The target is a DUF3263 domain-containing protein from Actinomycetes: MTTDGLSEQDLAVLAVERDGWPGPGAKERAIRERLGITPTRYYQLLNALLDDPRALEHDPVTINRLRRLRDERRERR

The starting binder is a nanobody (VHH) of 123 residues: DVQLVESGGGLVQPGGSLRLSCAASGFTFSILAMGWFRQAPGKEREFIGAIILDFDSTFYAVSVKGRFTISRDNSKNTLYLQMNSLRPEDTAVYYCAALKLTDDSSRDEYDYWGQGTLVTVSS

Predicted starting complex, target first:
């Protein structure tokens, strides 16, 4: 099932990013349990979503926040 | 081209600490992650942990979680591995590696590798 052209996996990635996590271990467990993928694969998917206009239209608050974080870190490299 | 050079290996007593460094050059926005691996004599190479560069997210193998910490210094383009509570079984050649950002999310194989630095944990 897709929403706004996004797959269920895409939506699950965005939901993980939207949720609050008490720490990085909890987020890692959620990635493995909810999506069944490695953290590395998760972040490949997330990076693609941040450049996808359909994701921006779907959840602009989350996408804009993550784009700013990614841009800031890329500038520091 | 990405080049990775490890340093900081040496001889350390059990229970001790050591910090490894990985100097990166040619680094671009095309790199998703940097990580540490190790290989003991006669064993397969073992993943230790990685950092996702765009998000500063770290994750670790169970065997080192709580004892090893990955960090980086953006101003020096350097990745670190802080190793605490070292055990003789941590003896290995430690490698720094980098993973390209790619649309093929099914790949976990790291693309660039350093030459390694030897860590010996012994009395």
């Amino acid at each position: 099932m897709t929403t706004d052209g996004l797959s269920e996996q895409d939506l699950a990635v965005l939901a993980v990013e939207r949720d609050g996590w008490p720490g990085p271990g909890a987020k890692e467990r959620a990635i493995r349990e909810r999506l069944g993928i490695t953290p590395t694969r998760y972040y490949q998917l997330l990076n693609a979503l941040l450049d996808d206009p359909r994701a921006l239209e779907h959840d602009p608050v989350t996408i804009n926040r993550l784009r700013r974080l990614r841009d800031e870190r890329r500038e520091r490299r | 081209d990405v080049q990775l050079v490890e340093s900081g290996g040496g001889l350390v007593q059990p229970g001790g600490s050591l910090r490894l460094s990985c100097a990166a050059s040619g680094f671009t926005f095309s790199i998703l992650a940097m990580g540490w691996f190790r290989q003991a004599p006669g064993k397969e190479r073992e993943f230790i942990g990685a950092i996702i560069l765009d998000f500063d997210s770290t994750f670790y193998a169970v065997s080192v979680k709580g004892r090893f910490t990955i960090s980086r210094d953006n101003s020096k383009n350097t990745l670190y591995l802080q190793m605490n509570s070292l055990r003789p079984e941590d003896t290995a050649v430690y490698y720094c590696a980098a993973l390209k950002l790619t649309d093929d999310s099914s790949r976990d194989e790291y693309d660039y590798w350093g030459q390694g630095t030897l860590v010996t944990v012994s009395s």

The site is mostly helical. Target Y43, L46 and L50 offer a hydrophobic surface beside polar T40, Q44 and N47, while R70, R73, R74 and R77 make the target's C-terminal end positively charged. The binder's CDR1 and CDR2 loops reach both regions, and CDR3 lies along target T40 to N47. Residues are numbered sequentially along each chain, not by an antibody scheme.

All structures and outcomes here are computed predictions, and none has been measured.

## Mutant 1: D54→E and F55→E

Binder D54 forms salt bridges with target R74 and R77, and binder F55 rests against target Y43, L46 and L50. What happens when both become glutamate?

The pair is predicted to be highly deleterious and is dropped. The model finds no reliable placement for the binder. Putting a charge against a hydrophobic surface is a likely cause, although the longer acid at position 54 may contribute.

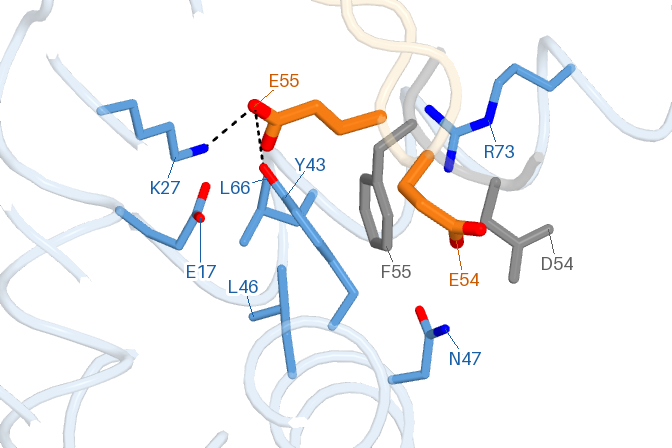
Binder F55→E and D54→E near target Y43, L46, N47 and R73, with old side chains gray, new ones orange and target residues blue. The close-ups each come from a single predicted structure, whose polar contacts are dashed; a bond that most other predictions lack is treated as absent in the text.

## Mutant 2: L101→P and S106→M

In CDR3, binder L101 leans on target N47, while binder S106 only grazes target R41. How do proline and methionine fare here?

This mutant is predicted to bind worse and is set aside. Both new residues hardly reach the target, and binder K100 loses its backbone hydrogen bond to target Q44. Proline's restricted backbone may distort the loop, though the two edits cannot be separated.

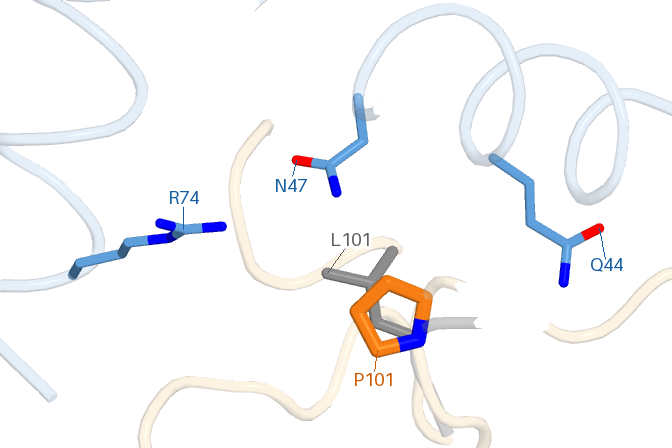
Binder L101→P beside target Q44, N47 and R74.

## Mutant 3: D54→S and S105→R

Binder D54 pairs with target R74 and R77. Binder S105 makes a backbone hydrogen bond to target R41 and touches L45 on the same helix. What follows from D54→S with S105→R?

The edits are predicted to weaken binding greatly and are discarded. No dependable complex emerges. Charge could explain it, since one edit removes an acid from among target arginines and the other brings a positive charge toward target R41.

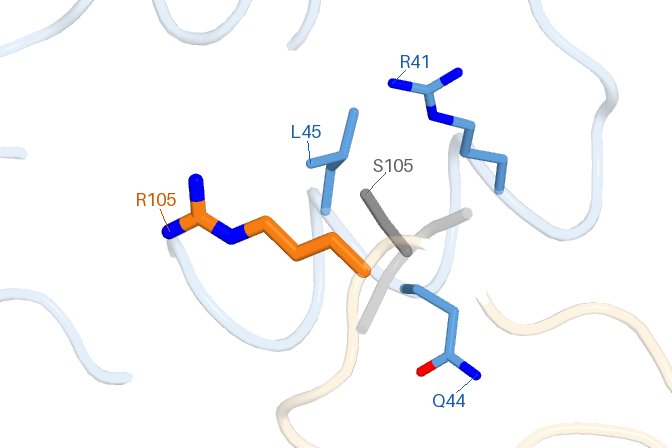
Binder S105→R, overlaid on the earlier pose, with target R41, Q44 and L45.

## Mutant 4: L101→N

Binder L101 is a nonpolar residue touching polar target N47. How does an asparagine compare?

By the model, L101→N is less likely to bind, so leucine stays. The new amide does hydrogen-bond to target N47, but binder K100 and T102 both lose their backbone bonds to target Q44. As with proline, the edit seems to unsettle the neighboring backbone, at a cost the new bond does not repay.

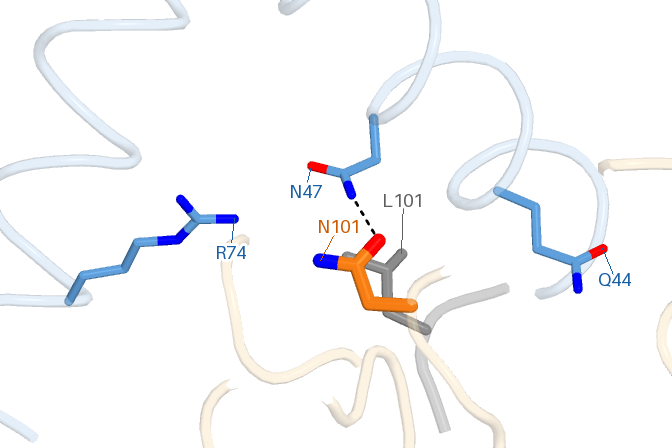
Binder L101→N with target Q44, N47 and R74.

## Mutant 5: L53→G

Binder L53, in CDR2, lies against target R77. What does removing its side chain do?

L53→G is predicted to be severely damaging and is not kept. The binder has no convincing docked position. Leucine can cover the nonpolar stem of an arginine, and glycine probably gives up that contact while also making the loop more flexible.

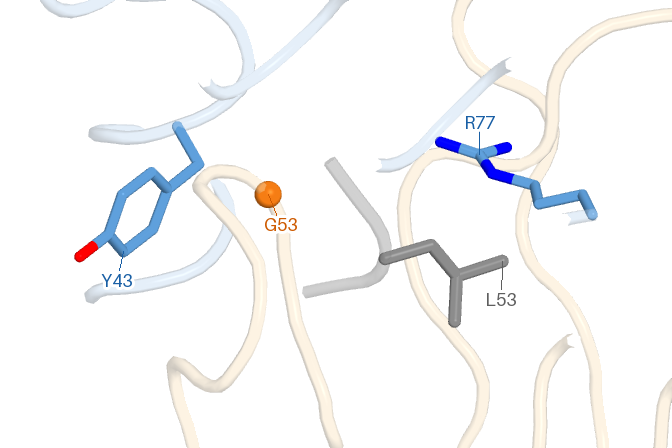
Binder L53→G, superimposed on the earlier pose, near target Y43 and R77.

## Mutant 6: F27→Y and T102→H

Binder F27 just brushes target R77, and binder T102 bonds to target Q44 through its backbone. What comes of tyrosine at 27 and histidine at 102?

The pair is predicted to be beneficial, and both edits enter the best design so far. Binder H102 keeps the backbone bond and adds packing and another hydrogen bond with target Q44, whereas binder Y27 has no lasting target contact. Histidine, a ring with polar nitrogens, looks the likelier contributor, but neither edit is tested alone.

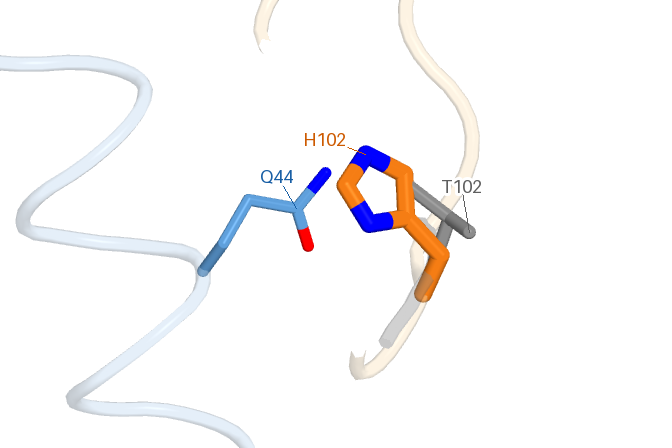
Binder T102→H next to target Q44.

## Mutant 7: S106→T

Binder S106 sits at the rim, scarcely reaching target R41. Does threonine's extra methyl group matter?

The edit is predicted to be neutral, and serine is retained. Threonine reaches target R41 just as faintly, which probably explains the indifference. Contacts shift elsewhere, including around binder F59, with no evident net effect.

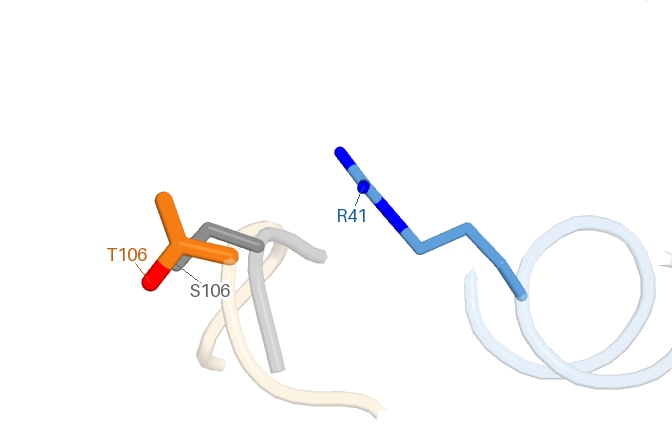
Binder S106→T beside target R41.

## Mutant 8: H102→V

Binder H102 engages target Q44 through packing and hydrogen bonds. What if a small, branched, nonpolar residue takes its place?

H102→V is predicted to weaken binding, so histidine remains. Valine makes no persistent contact with the target, and the backbone bond from binder K100 to target Q44 also goes. This suggests that a polar side chain helps hold the loop against the glutamine.

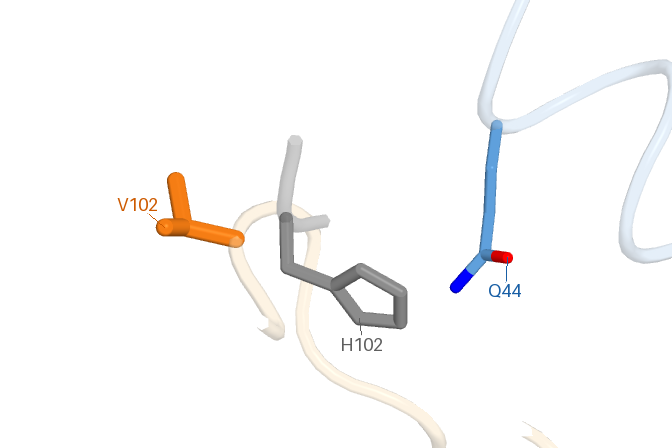
Binder H102→V with target Q44.

## Mutant 9: D56→L

Binder D56 lies against target R73 and forms a salt bridge with it. How does leucine, similarly branched but uncharged, perform?

The mutant is predicted to bind far worse and is rejected. Leucine still touches target R73, but the salt bridge is gone. The likely lesson is that this arginine-rich area favors a negative charge over nonpolar contact alone.

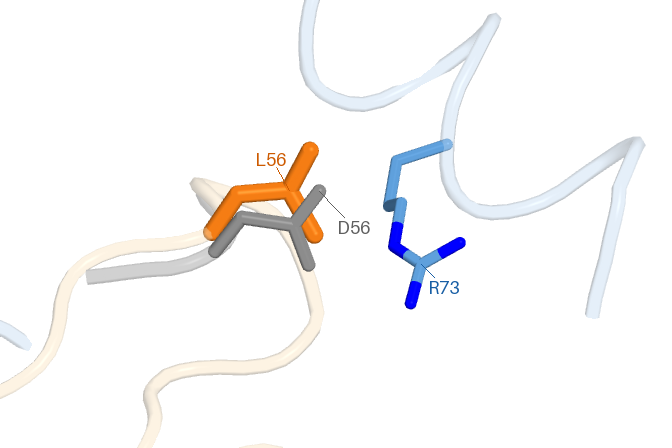
Binder D56→L beside target R73.

## Mutant 10: L32→F

Binder L32, in CDR1, sits against target Y43 and Q44. What does a larger, aromatic side chain do there?

L32→F is predicted to be advantageous and joins the best design so far. The ring keeps both contacts and extends to target N47, which binder F55 now touches too. Fuller packing apparently outweighs the loss of hydrogen bonds from binder K100 and H102 to target Q44. Binder D56 also loses its salt bridge to target R73, so that bridge alone may not explain the D56→L result.

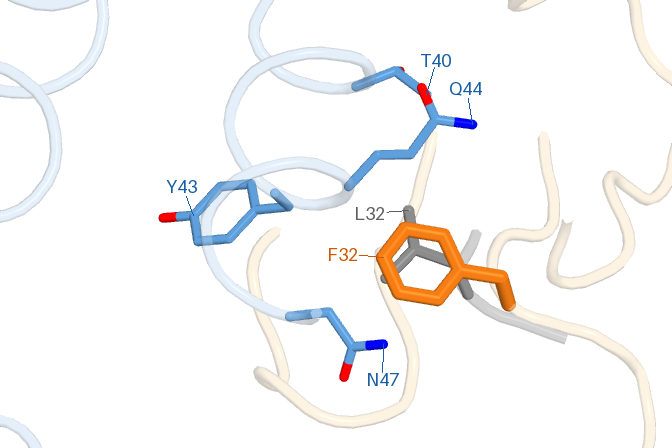
Binder L32→F among target T40, Y43, Q44 and N47.

## Mutant 11: I52→R

Binder I52, in CDR2, is tucked against target T40 and Y43. What is the effect of an arginine?

By the model, I52→R is much less likely to bind, and isoleucine stays. There is no trustworthy pose from which to read contacts. A long, charged side chain plausibly fits poorly where a compact hydrophobic one meets the target's tyrosine.

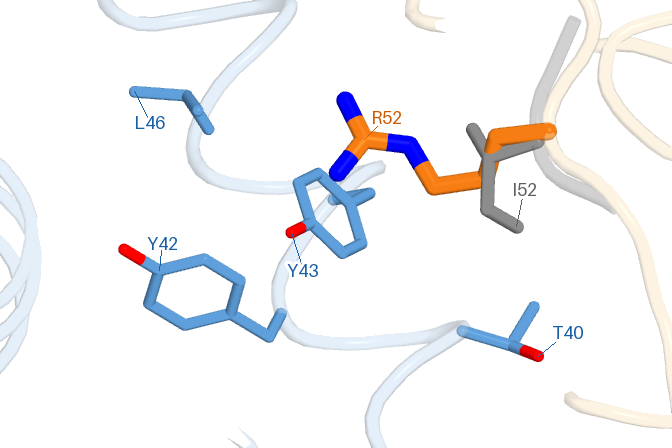
Binder I52→R, placed on the earlier pose, with target T40, Y42, Y43 and L46.

## Mutant 12: S57→Y

Binder S57 touches target Y43 and hydrogen-bonds to it. What happens when this small residue becomes tyrosine?

S57→Y is predicted to strengthen binding and is carried forward. The tyrosine gives up that hydrogen bond but packs against target P24, K27, P39 and Y43, and it bonds to the target backbone at P24 and E28. The gain probably comes from reach, with the ring and its hydroxyl engaging surface too distant for serine.

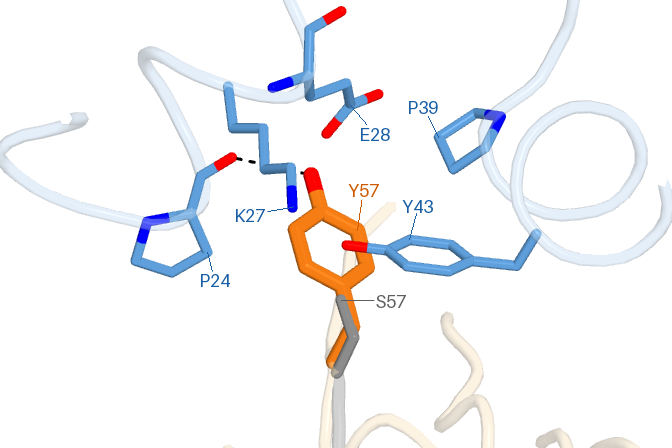
Binder S57→Y among target P24, K27, E28, P39 and Y43.

## Mutant 13: I52→T and S105→Y

Binder I52 now rests on target Y43, while binder S105 only skims target R41 and Q44. How do threonine at 52 and tyrosine at 105 fare together?

They are predicted to be strongly deleterious, and neither is kept. The model cannot settle on a binding position. Threonine may weaken the hydrophobic contact, or tyrosine may crowd the target helix, and either could account for the result.

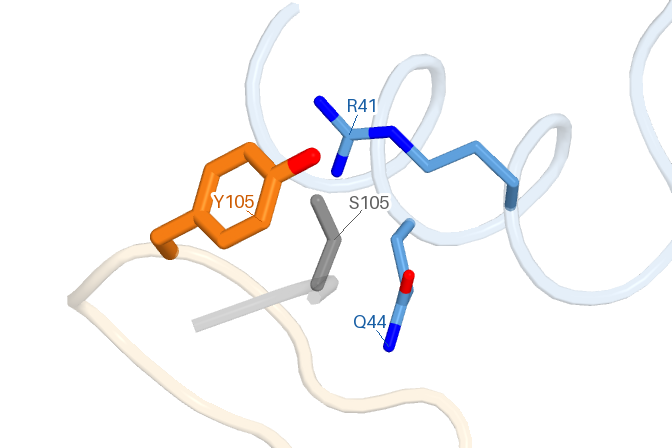
Binder S105→Y, overlaid on the earlier pose, near target R41 and Q44.

## Mutant 14: I31→D and Y57→A

Binder I31 makes a backbone hydrogen bond to target R77, and binder Y57 spans the patch around target P24, K27 and P39. What do aspartate at 31 and alanine at 57 bring?

The mutant is predicted to bind much worse and is dropped. The binder shifts, its D31 finds no stable partner, and its A57 touches only target Y43. Binder F32 also slips off target Y43 and Q44. Losing the tyrosine probably matters, though the aspartate may share responsibility.

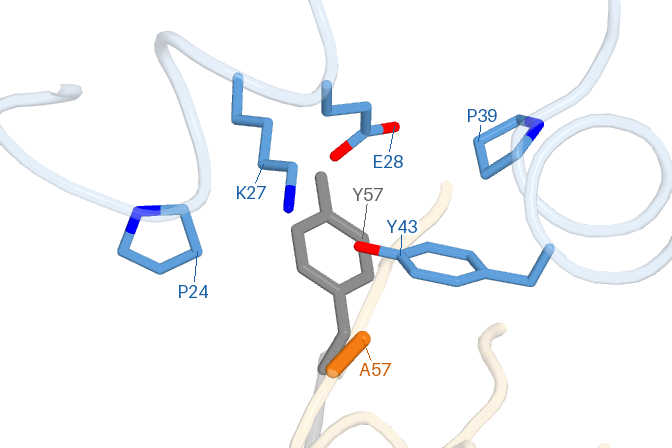
Binder Y57→A with target P24, K27, E28, P39 and Y43.

## Mutant 15: F55→V

Binder F55 covers target Y43, L46, N47 and L50. How does a smaller hydrophobic residue compare?

F55→V is predicted to be very damaging, so phenylalanine remains. Valine reaches only target Y43, and binder T28 and L53 lose their contacts with target R77. Hydrophobic character alone seems insufficient, as the side chain must also be large enough to span this surface.

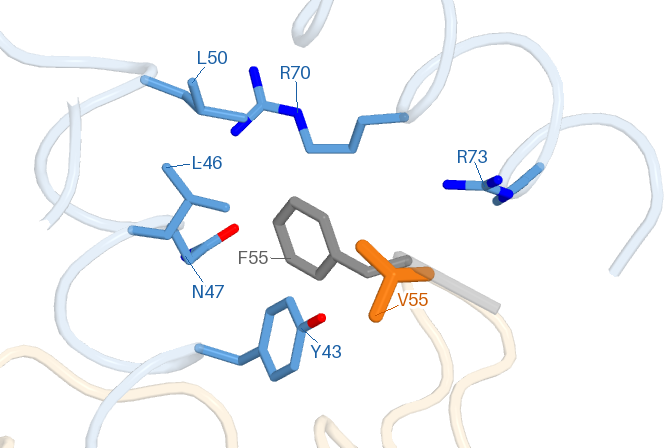
Binder F55→V near target Y43, L46, N47 and L50.

## Mutant 16: F32→S and T58→I

Binder F32 presses on target Y43, Q44 and N47, while binder T58 has only a glancing contact with target P24. What results from serine at 32 and isoleucine at 58?

The pair is predicted to weaken binding sharply and is discarded. Serine hardly reaches target Q44, and isoleucine holds no steady contact. Polar contacts appear elsewhere, including the salt bridge from binder D56 to target R73, without rescuing the design. The missing ring is the likelier cause, but it is not isolated.

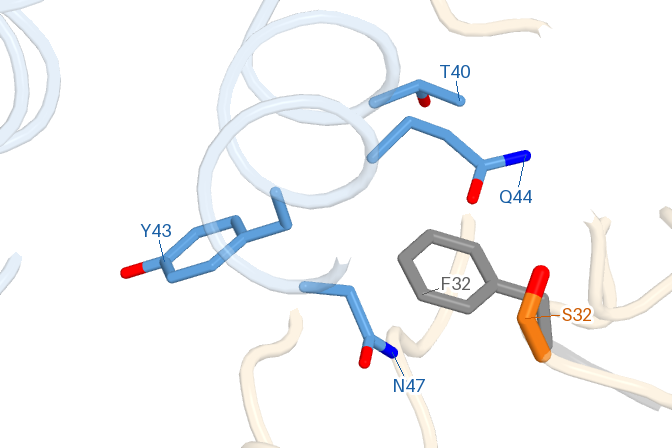
Binder F32→S with target T40, Y43, Q44 and N47.

## Mutant 17: F32→K and D54→L

Binder F32 lies on the helix bearing target Y43, and binder D54 pairs with target R74 and R77. What if the first gains a charge and the second loses one?

By the model, this mutant is far less likely to bind, and it is set aside. No credible pose is found. Both edits make the binder more positive opposite an arginine-rich site, and lysine also forfeits the aromatic packing, so both may contribute.

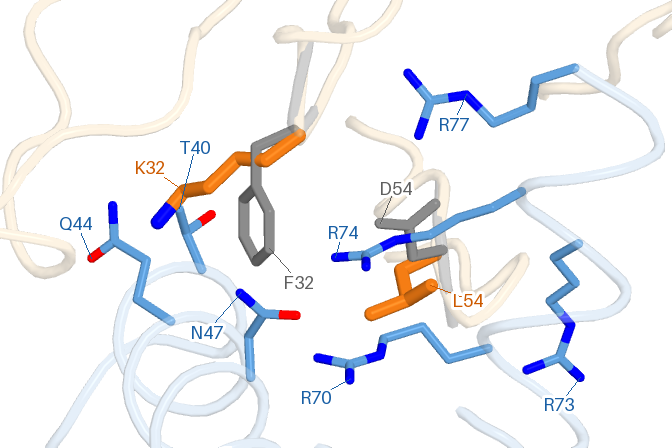
Binder F32→K and D54→L, superimposed on the earlier pose, near target Q44, N47, R70, R74 and R77.

## Mutant 18: F29→I

In the best design so far, binder F29 makes only slight contact with target R77. What changes with isoleucine?

F29→I is predicted to be tolerated, with no clear gain, and is not adopted. Isoleucine packs against target R77 and adds a backbone hydrogen bond to it. These added contacts do not explain the unchanged outcome.

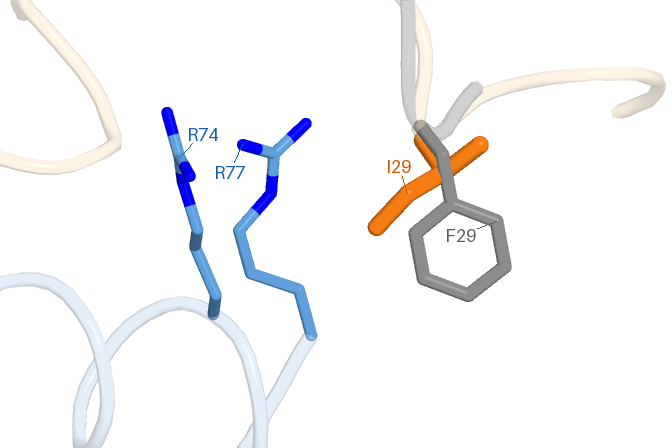
Binder F29→I beside target R74 and R77.

## What the predictions favor

The best design overall carries F27→Y, L32→F, S57→Y and T102→H. It is predicted to bind far better than the start, and its interface is modelled with confidence.

Its sequence is: DVQLVESGGGLVQPGGSLRLSCAASGYTFSIFAMGWFRQAPGKEREFIGAIILDFDYTFYAVSVKGRFTISRDNSKNTLYLQMNSLRPEDTAVYYCAALKLHDDSSRDEYDYWGQGTLVTVSS

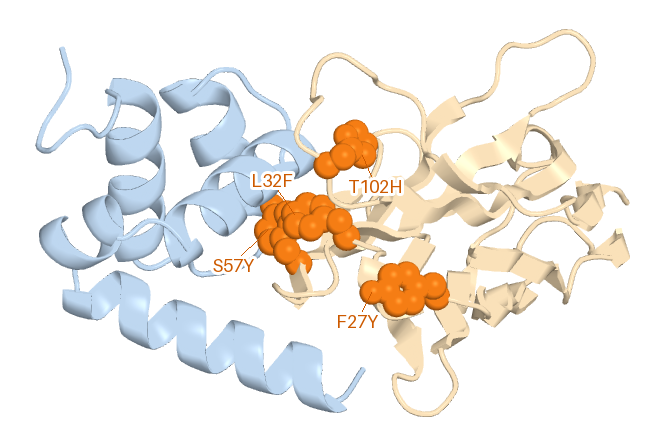
The whole final complex, with the target pale blue, the binder pale orange and side chains that differ from the start as orange spheres.

The predictions favor aromatic side chains around target Y43. Binder F32 reaches along the helix to target N47, binder F55 spans target L46 and L50, and binder Y57 combines packing with hydrogen bonds to the target backbone at P24 and E28. At each position, the ring is predicted to bind better than a smaller residue in a direct comparison. Beside them, the model prefers to keep the binder's hydrophobic I52 and L53.

Facing the target's C-terminal arginines, the predictions favor aspartate at binder 56 and probably at 54, which is only ever changed alongside another position. Binder T28 and I31 add backbone bonds to target R77. In CDR3, binder L101 and H102 are preferred, although that loop makes no firm contact in the final model. Binder positions 29 and 106 each accept a conservative edit.

The changes to avoid, by the model, are shrinking the aromatic residues, placing charges against the surface around target Y43, removing acids that face the target's arginines, and putting glycine at binder 53.